The target is the plasmid maintenance system killer protein from Coriobacteriaceae, shown here as a sequence that may be one domain of it: MEILYANGRVKKICTSEKAAHKLFGGDDWLVKALHAKIQALDAAVSLRDILLQPSFHLHPLKNKGRSKLKGYYAIDVKGRSNAWRITLQPLDDNQEPFACTNIDEIAGVVRVVQIEQVSKHYG
The binder is a minibinder of 85 residues, and its starting sequence is: SEEELEEKFEALTEEIAEMRQIVAELRKIAEKKGKKAQELLQEARNLFQKIREVMVEGDIEKDIEKILKLMKEFQKAVDKFLASQ

This is the structural model for those sequences.
């Protein structure tokens, strides 16, 4: 899929070992896990390939702080017990959000995702 | 300071996400309208894409004023679209 980034910082974290290493406090396993997930996103034909892989745990976000932006999803960096998540937004061929927020209906036609953030999420 | 720059960077990132949503809403309106509405939408969309390119590929310390100027032009393009309805 085509991967877009919300800003240059997110892009550096997802594409540079140095930036990811700094973010993860020197945890090389988290760096490797993050970049493996980014590589899998890049290689996927559509978001359906990610949805069908249980290790990603692709799921919708209910409240992104202000509950204003529907259609945001998270995947695990390393695993469900680890707090780190990649927040992403599916985008259409115009690089705009889908009107439909049901991932099961749109995943097969999602060719573009924007990575919004790599952060800790606590349940 | 670095902390002030970080706060501005986060605020700009959130504004850009909202601008993307605005462009999507304008496209829905323009689909029901003629060529002039489509042209005005494209002006706003082009400005949005320029802002994104600077935000992702640029240097926030050097390019923040450029981003802010482009955001003002984006708002003018949105206002022009809405005034034409």
């Amino acid at each position: 899929m085509e991967i877009l980034y919300a800003n240059g910082r997110v892009k550096k974290i997802c594409t540079s070992e140095k930036a990811a290493h700094k973010l993860f406090g020197g945890d090389d396993w988290l760096v490797k896990a993050l970049h493996a997930k980014i590589q899998a996103l890049d290689a996927a034909v559509s978001l359906r390939d990610i949805l069908l892989q249980p290790s990603f745990h692709l799921h919708p976000l209910k409240n992104k702080g202000r509950s204003k932006l529907k259609g945001y999803y998270a995947i695990d960096v390393k695993g469900r017990s680890n707090a780190w998540r990649i927040t992403l937004q599916p985008l259409d061929d115009n690089q705009e959000p889908f009107a439909c927020t049901n991932i099961d209906e749109i995943a097969g036609v999602v060719r573009v995702v924007q990575i919004e953030q790599v952060s800790k999420h606590y349940g | 300071s670095e902390e002030e720059l970080e706060e501005k960077f986060e605020a700009l990132t959130e504004e850009i996400a909202e601008m993307r949503q605005i462009v999507a809403e304008l496209r829905k309106i323009a689909e029901k309208k003629g060529k002039k509405a489509q042209e005005l939408l494209q002006e706003a969309r082009n400005l949005f894409q320029k802002i994104r390119e600077v935000m992702v590929e640029g240097d926030i310390e050097k390019d923040i004023e450029k981003i802010l100027k482009l955001m003002k032009e984006f708002q003018k393009a949105v206002d022009k679209f809405l005034a034409s309805q």
All structures and all effects on binding described here are computed by a prediction model; none has been measured in a laboratory.

The first design carries a single mutation in the binder's second helix, Met55 to Thr. It is predicted to weaken binding greatly, so the starting sequence remains the current lead. In the lead, the Met55 side chain rests against the target's Asn7, in a loop, while its backbone hydrogen-bonds with the backbone of Gly8. With Thr the model finds no reliable placement at the target, so the new contacts cannot be read. A likely reason is that Thr is shorter and more polar, and covers Asn7 less well.

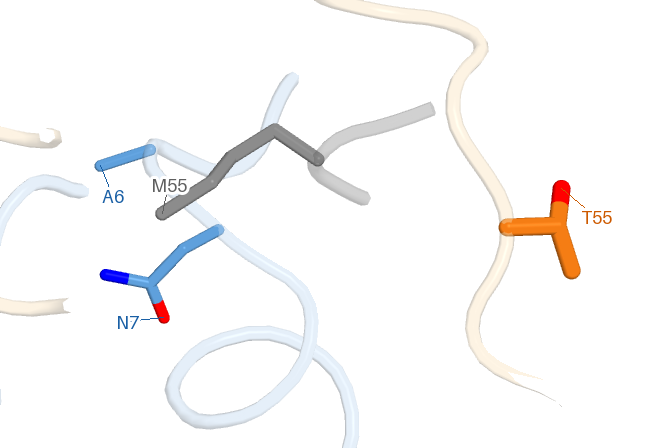
Met55 to Thr, with the old side chain in gray, the new one in orange and target residues Ala6 and Asn7 in blue, the variant laid onto the earlier design's pose. Dashes in these pictures mark polar contacts in a single prediction; only those that persist from model to model count as bonds in the text.

Next to it in the same helix, Val56 to Pro is the mutation in the second design. This too is predicted to be severely damaging, and the current lead stands. Val56 makes a small nonpolar contact with the target's Asn7, and the variant has no dependable modelled pose to compare. Proline generally disrupts the middle of a helix, so the harm probably reaches beyond this one contact.

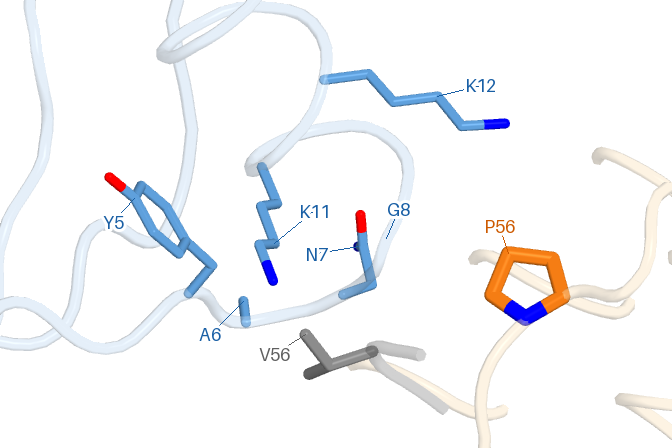
Val56 to Pro near target residues Tyr5, Ala6, Asn7, Gly8, Lys11 and Lys12, the variant laid onto the earlier design's pose.

The third design turns to the first helix, with Arg20 to Ile. Predicted binding is sharply reduced, and the lead is unchanged. Arg20 does several jobs at once: it lies against the target's Leu91 and Pro97, and its side chain hydrogen-bonds to the backbone of Gln95 and to Gln114. Ile could still offer a nonpolar surface, but it cannot form side-chain hydrogen bonds, which plausibly explains the loss. The model gives no trustworthy position for the variant.

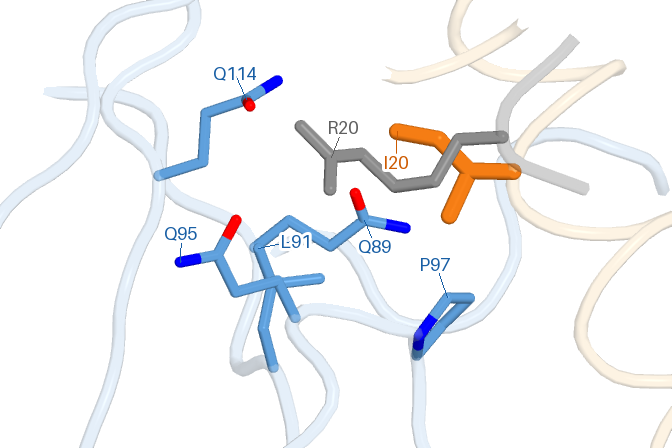
Arg20 to Ile, with target residues Gln89, Leu91, Gln95, Pro97 and Gln114.

Four mutations arrive together in the fourth design: Glu6 to Gln, Phe9 to Leu, Arg20 to Met and Met55 to Gln. Together they are predicted to weaken binding by a wide margin, and the lead is kept. In the lead, Glu6 forms a salt bridge with the target's Arg9, Phe9 covers Asn7 and Arg9, and Arg20 and Met55 make the contacts already described. Gln at position 6 gives up the negative charge and Met at position 20 gives up the hydrogen bonds, so either could contribute. Without a settled pose or single variants, the damage cannot be divided among the four.

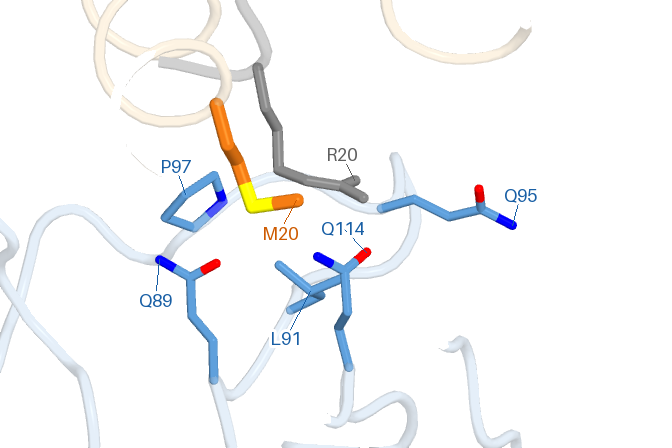
Arg20 to Met, with target residues Gln89, Leu91, Gln95, Pro97 and Gln114.

In the fifth design, Val23 to Leu lengthens a nonpolar side chain on the first helix. It is predicted to strengthen binding, and this design becomes the current lead. The contacts do not explain why. Both Val and Leu only graze the target's Glu96, in a loop. Elsewhere, the binder's Arg27 gains a salt bridge with the target's Asp92, but Ala24 and Arg27 no longer rest against Glu96, and Met55 no longer rests against Asn7.

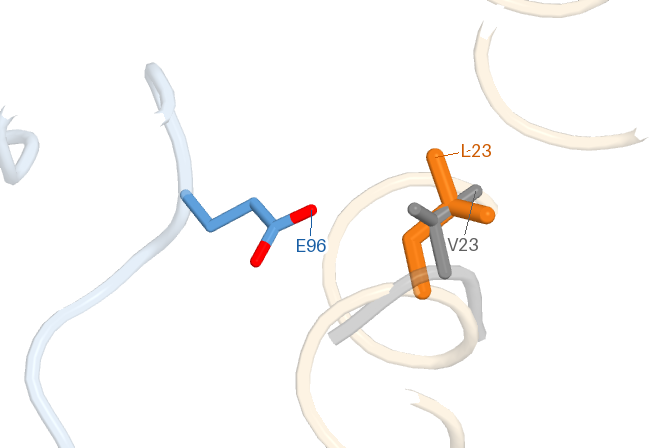
Val23 to Leu beside target residue Glu96.

Built on that lead, the sixth design has Arg52 to Lys in the second helix. Predicted binding is reduced, though not drastically, and the lead is retained. Arg52 hydrogen-bonds through its side chain to the backbone of the target's Tyr5, in a strand. Lys keeps that bond and even adds one to Gln114, so the listed contacts do not account for the result. A positive charge is present either way, which suggests that something more particular to Arg matters here.

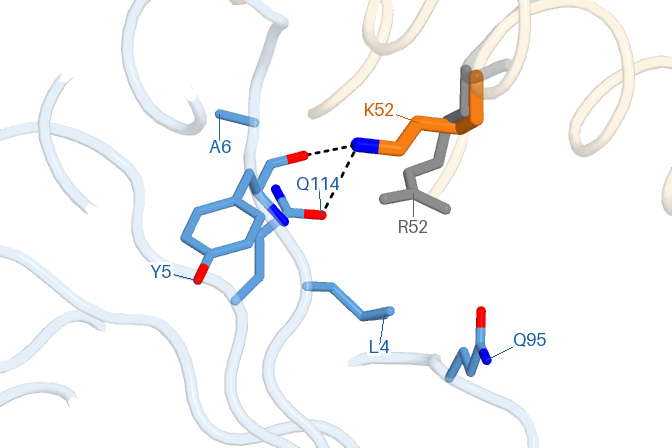
Arg52 to Lys, with target residues Leu4, Tyr5, Ala6, Gln95 and Gln114.

The seventh design returns to position 55, this time with Met55 to His. The mutation is predicted to be highly damaging, and the lead does not change. In this lead, the only listed contact at Met55 is the bond between its backbone and that of Gly8. That bond does not involve the side chain directly, yet the variant has no well-defined pose. His is more polar than Met, and may suit this spot poorly for that reason.

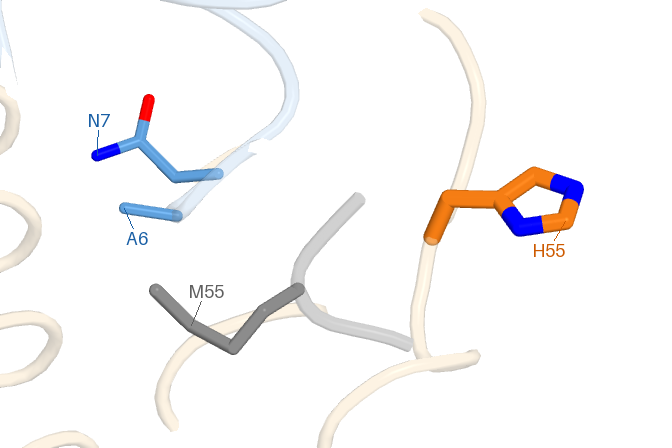
Met55 to His near target residues Ala6 and Asn7, the variant laid onto the earlier design's pose.

Val56 to Ala, the mutation in the eighth design, trims a side chain without changing its nonpolar character. Even so, a large loss of binding is predicted, and the lead holds. Val56 rests against the target's Asn7, and Ala has less surface with which to do so. That smaller size is the simplest explanation, although the variant's own contacts cannot be resolved.

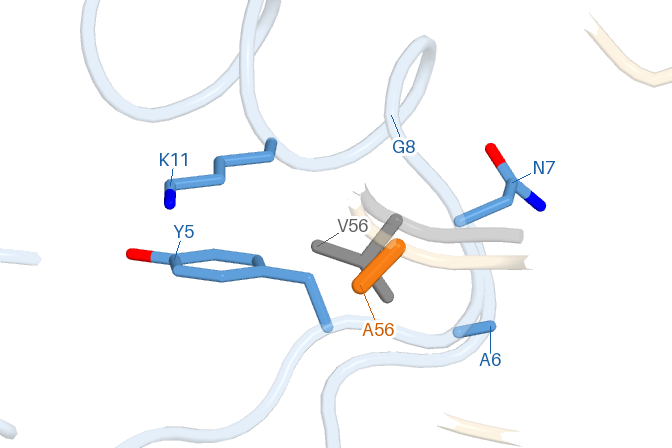
Val56 to Ala, with target residues Tyr5, Ala6, Asn7, Gly8 and Lys11.

Position 45, near the other end of the second helix, changes in the ninth design: Arg45 to Lys. This is predicted to weaken binding greatly, and the lead is not replaced. Arg45 forms a salt bridge with the target's Glu96, whereas Lys45 makes no lasting contact at all. Arg27 also loses its salt bridge with Asp92, while Ala24 and Arg27 settle against Glu96 instead. Lys carries the same charge, so the loss probably reflects the broader, flatter charged group of Arg.

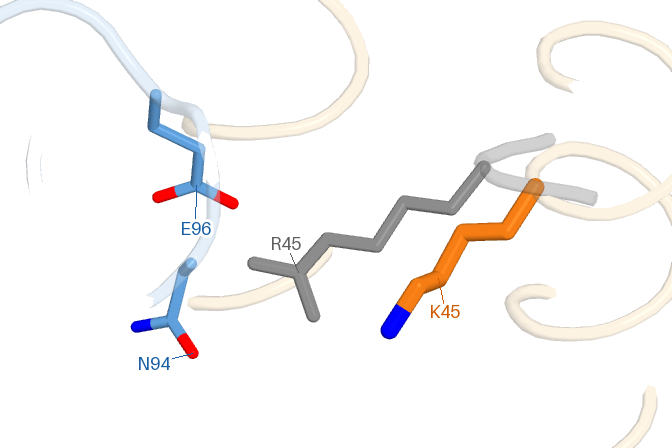
Arg45 to Lys, with target residues Asn94 and Glu96.

The tenth design has Phe9 to Ala, which removes a large aromatic side chain from the first helix. Predicted binding is improved, and the design takes over as the current lead. Phe9 covers the target's Asn7 and Arg9; Ala9 has no steady contact with the target. In exchange, three residues of the second helix gain contacts: Arg52 with Leu4, Met55 with Asn7, and Val56 with Lys11. Losing the bulk of Phe may allow these residues to sit closer.

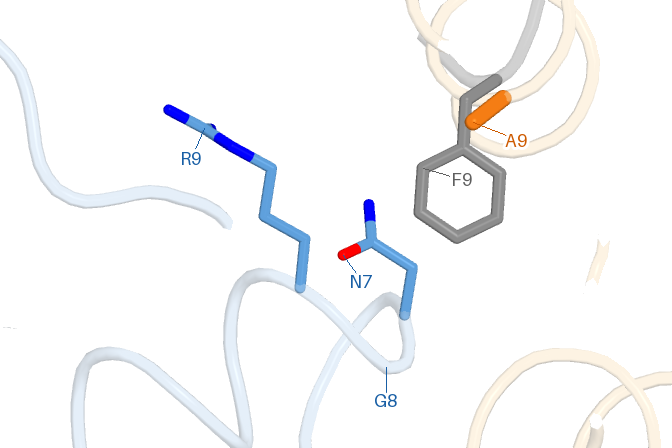
Phe9 to Ala, with target residues Asn7, Gly8 and Arg9.

Arg52 to Lys appears again in the eleventh design, now in the new lead. Once more it is predicted to weaken binding to a moderate degree, and the lead stays. Arg52 now lies against the target's Leu4 as well as hydrogen-bonding to the backbone of Tyr5 and to Gln114. Lys keeps both hydrogen bonds but loses the contact with Leu4. That loss may contribute here, but it cannot explain the earlier result, when the contact was absent from the start.

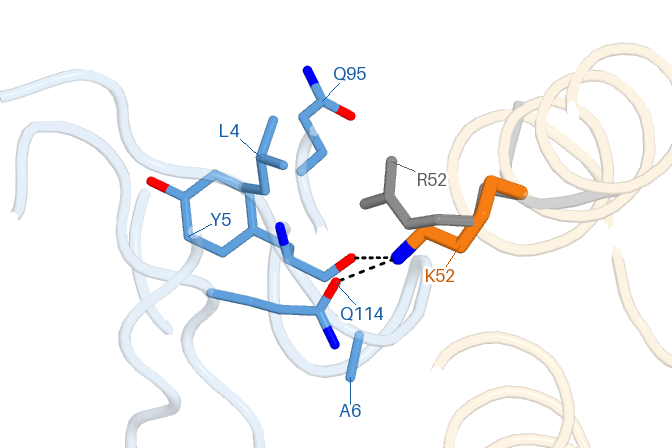
Arg52 to Lys in the newer lead, with target residues Leu4, Tyr5, Ala6, Gln95 and Gln114.

The twelfth design combines Ala17 to Tyr, Arg20 to Ile, Leu23 to Tyr and Arg52 to Trp. The set is predicted to be very damaging, and the lead is untouched. Ala17 sits at the edge of the target's Leu69 and Tyr72, and Leu23 at the edge of Glu96, so two bulky Tyr residues enter places where contact was slight. Arg20 to Ile is already predicted to be harmful alone in the starting design, and may be so here. The share of the other three remains unknown, as the model reaches no firm pose.

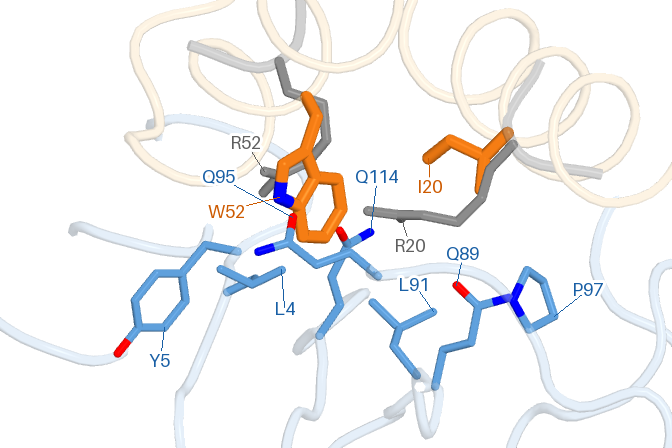
Arg20 to Ile and Arg52 to Trp, with target residues Leu4, Tyr5, Gln89, Leu91, Gln95, Pro97 and Gln114, the variant laid onto the earlier design's pose.

Arg20 to Glu, in the thirteenth design, reverses the charge at a central position of the first helix. Predicted binding falls steeply, and the lead survives. Arg20 still lies against Leu91 and Pro97 and bonds to Gln114 and the backbone of Gln95. Glu is shorter as well as negative, and probably cannot replace this combination of reach and hydrogen bonding. Its actual placement is uncertain.

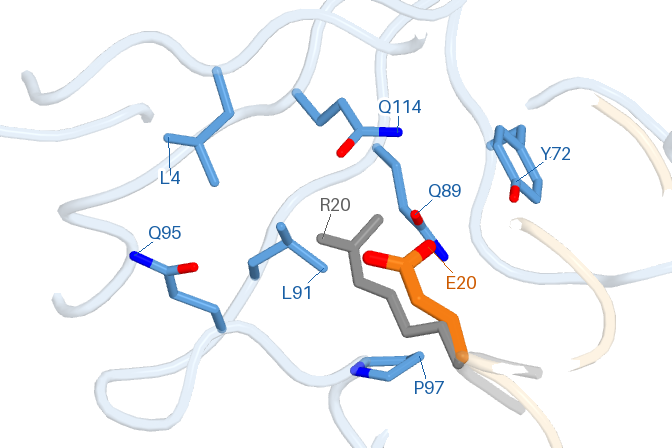
Arg20 to Glu, with target residues Leu4, Tyr72, Gln89, Leu91, Gln95, Pro97 and Gln114, the variant laid onto the earlier design's pose.

Another group of four makes up the fourteenth design: Ala9 to Asn, Ala11 to Glu, Arg27 to Ala and Ile60 to Phe. The combination is predicted to be advantageous, and it becomes the current lead. Asn9 gains a hydrogen bond to the target's Asn7 and lies against it, a natural pairing of polar side chains. Glu11 comes only to the fringe of Arg66. Ala27 gives up salt bridges with Asp92 and Glu96, while position 60, in the third helix, touches nothing before or after. Arg45 also gains contact with Asn94, and Val56 with Tyr5. Which mutation drives the gain is not isolated.

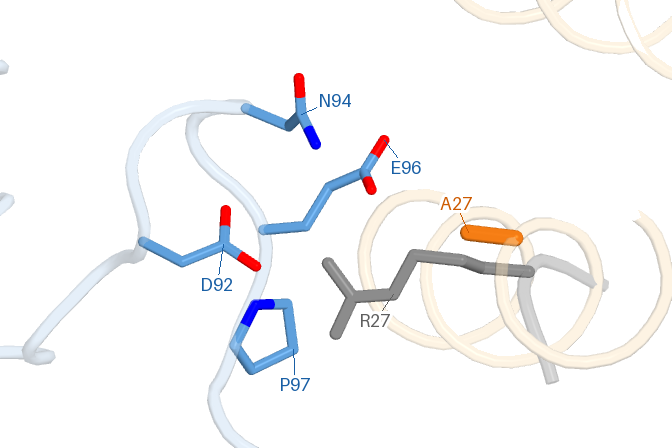
Arg27 to Ala, with target residues Asp92, Asn94, Glu96 and Pro97.

In the fifteenth design, Glu11 to Lys, Leu23 to Tyr, Gln49 to Phe and Met55 to Ile are made together. Predicted binding is reduced, and the lead remains. Lys11 loses the slight contact with Arg66, as might be expected of two positive charges. Tyr23 touches Glu96 less than Leu23 does, and Phe49 exchanges a hydrogen bond to Gln95 for simple packing. Ile55 keeps both of Met55's contacts. Glu2 gains a salt bridge with the target's Lys22, Glu6 gains contact with Arg9 and Thr13 with Ala6, but Arg20, Ala24 and Arg45 lose contacts with Glu96, Pro97 and Asn94 respectively. No single cause can be assigned.

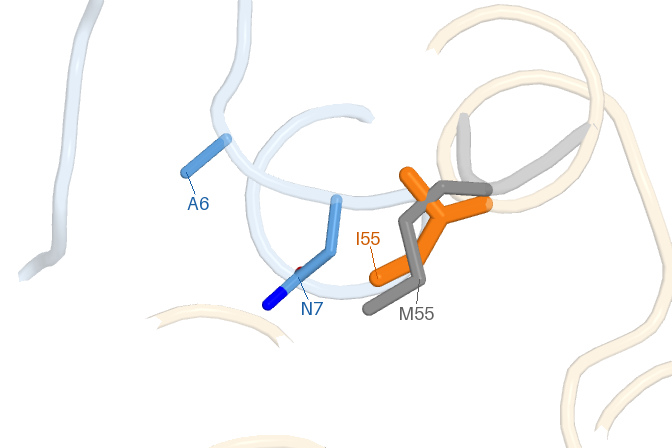
Met55 to Ile, with target residues Ala6 and Asn7.

The sixteenth design joins Glu14 to Asp, Arg20 to Gln, Ala24 to Val and Val56 to Asn. A large weakening is predicted, and the lead is kept. Glu14 forms a salt bridge with the target's Arg66, bonds to that residue's backbone and lies against Gly65; Ala24 rests against Pro97; and Val56 touches Tyr5, Asn7 and Lys11. Gln20 lacks the charge and length of Arg, a plausible contributor, but the four effects cannot be separated and no pose is well supported.

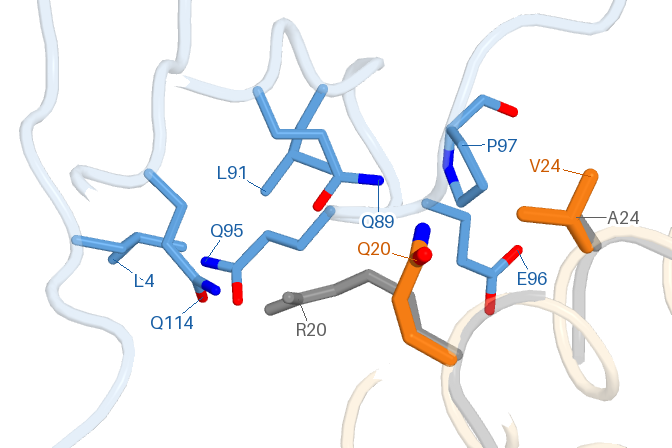
Arg20 to Gln and Ala24 to Val, with target residues Leu4, Gln89, Leu91, Gln95, Glu96, Pro97 and Gln114, the variant laid onto the earlier design's pose.

Met55 to Glu is the only mutation in the seventeenth design. It is predicted to be strongly damaging, and the lead stands. Met55 lies against Asn7 and keeps its backbone bond to Gly8, whereas the variant's pose is unresolved. Placing a negative charge where a nonpolar side chain sat is the likely problem.

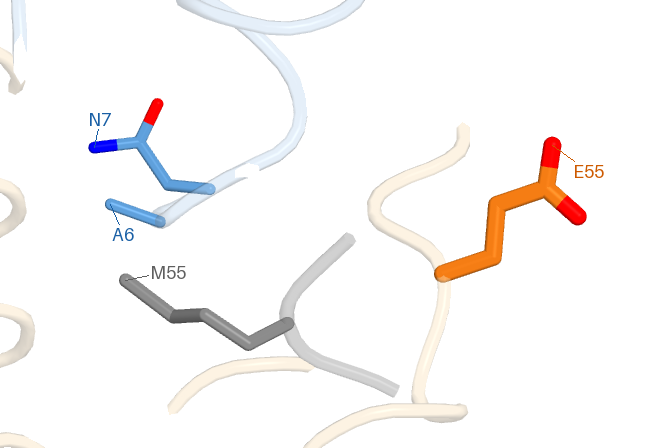
Met55 to Glu near target residues Ala6 and Asn7, the variant laid onto the earlier design's pose.

The best design overall is therefore the fourteenth, which differs from the start by Val23 to Leu, Phe9 to Asn, Ala11 to Glu, Arg27 to Ala and Ile60 to Phe, and is predicted to bind far more strongly than the start. Its sequence is: SEEELEEKNEELTEEIAEMRQILAELAKIAEKKGKKAQELLQEARNLFQKIREVMVEGDFEKDIEKILKLMKEFQKAVDKFLASQ

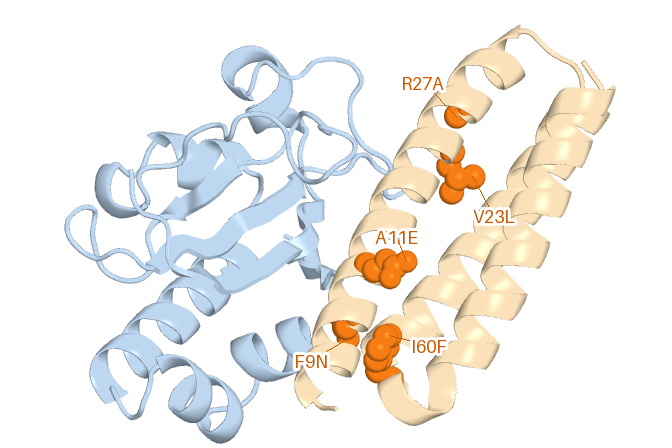
The whole final complex, with the target in pale blue, the binder in pale orange and the side chains that differ from the start as orange spheres.

What the predictions favor for this target is a two-helix surface with a few demanding positions. On the first helix, position 20 calls for Arg, which combines contact with Leu91 and Pro97 with hydrogen bonds to Gln114 and the backbone of Gln95. Ile and Glu are each predicted to be very harmful there alone, and Met and Gln appear only in groups that fare badly. On the second helix, position 45 favors Arg over Lys beside Glu96, and position 52 favors Arg over Lys in both leads tested, for reasons the contacts leave open.

Positions 55 and 56 meet the loop around Asn7 and want nonpolar side chains of the right size. Met55 is preferred to Thr, His and Glu; Ile keeps its contacts, but was tried only within a weaker group. Val56 is preferred to the smaller Ala and to the helix-breaking Pro. Position 9 does better without the bulk of Phe: Ala is predicted to improve on it, and Asn adds a hydrogen bond to Asn7, though its own benefit is not isolated. Leu is favored over Val at position 23, while Tyr there has appeared only in groups that lose.

Charge matching also runs through the final model: Glu6 pairs with Arg9, Glu14 with Arg66, Glu57 with Lys11 and Arg45 with Glu96. These pairs look worth keeping, although no single mutation tests the three Glu residues. Not every salt bridge seems essential, since Arg27 is lost in a group that improves. The changes to avoid most clearly are replacing Arg20, putting polar or charged side chains at position 55, and shrinking Val56 or breaking its helix.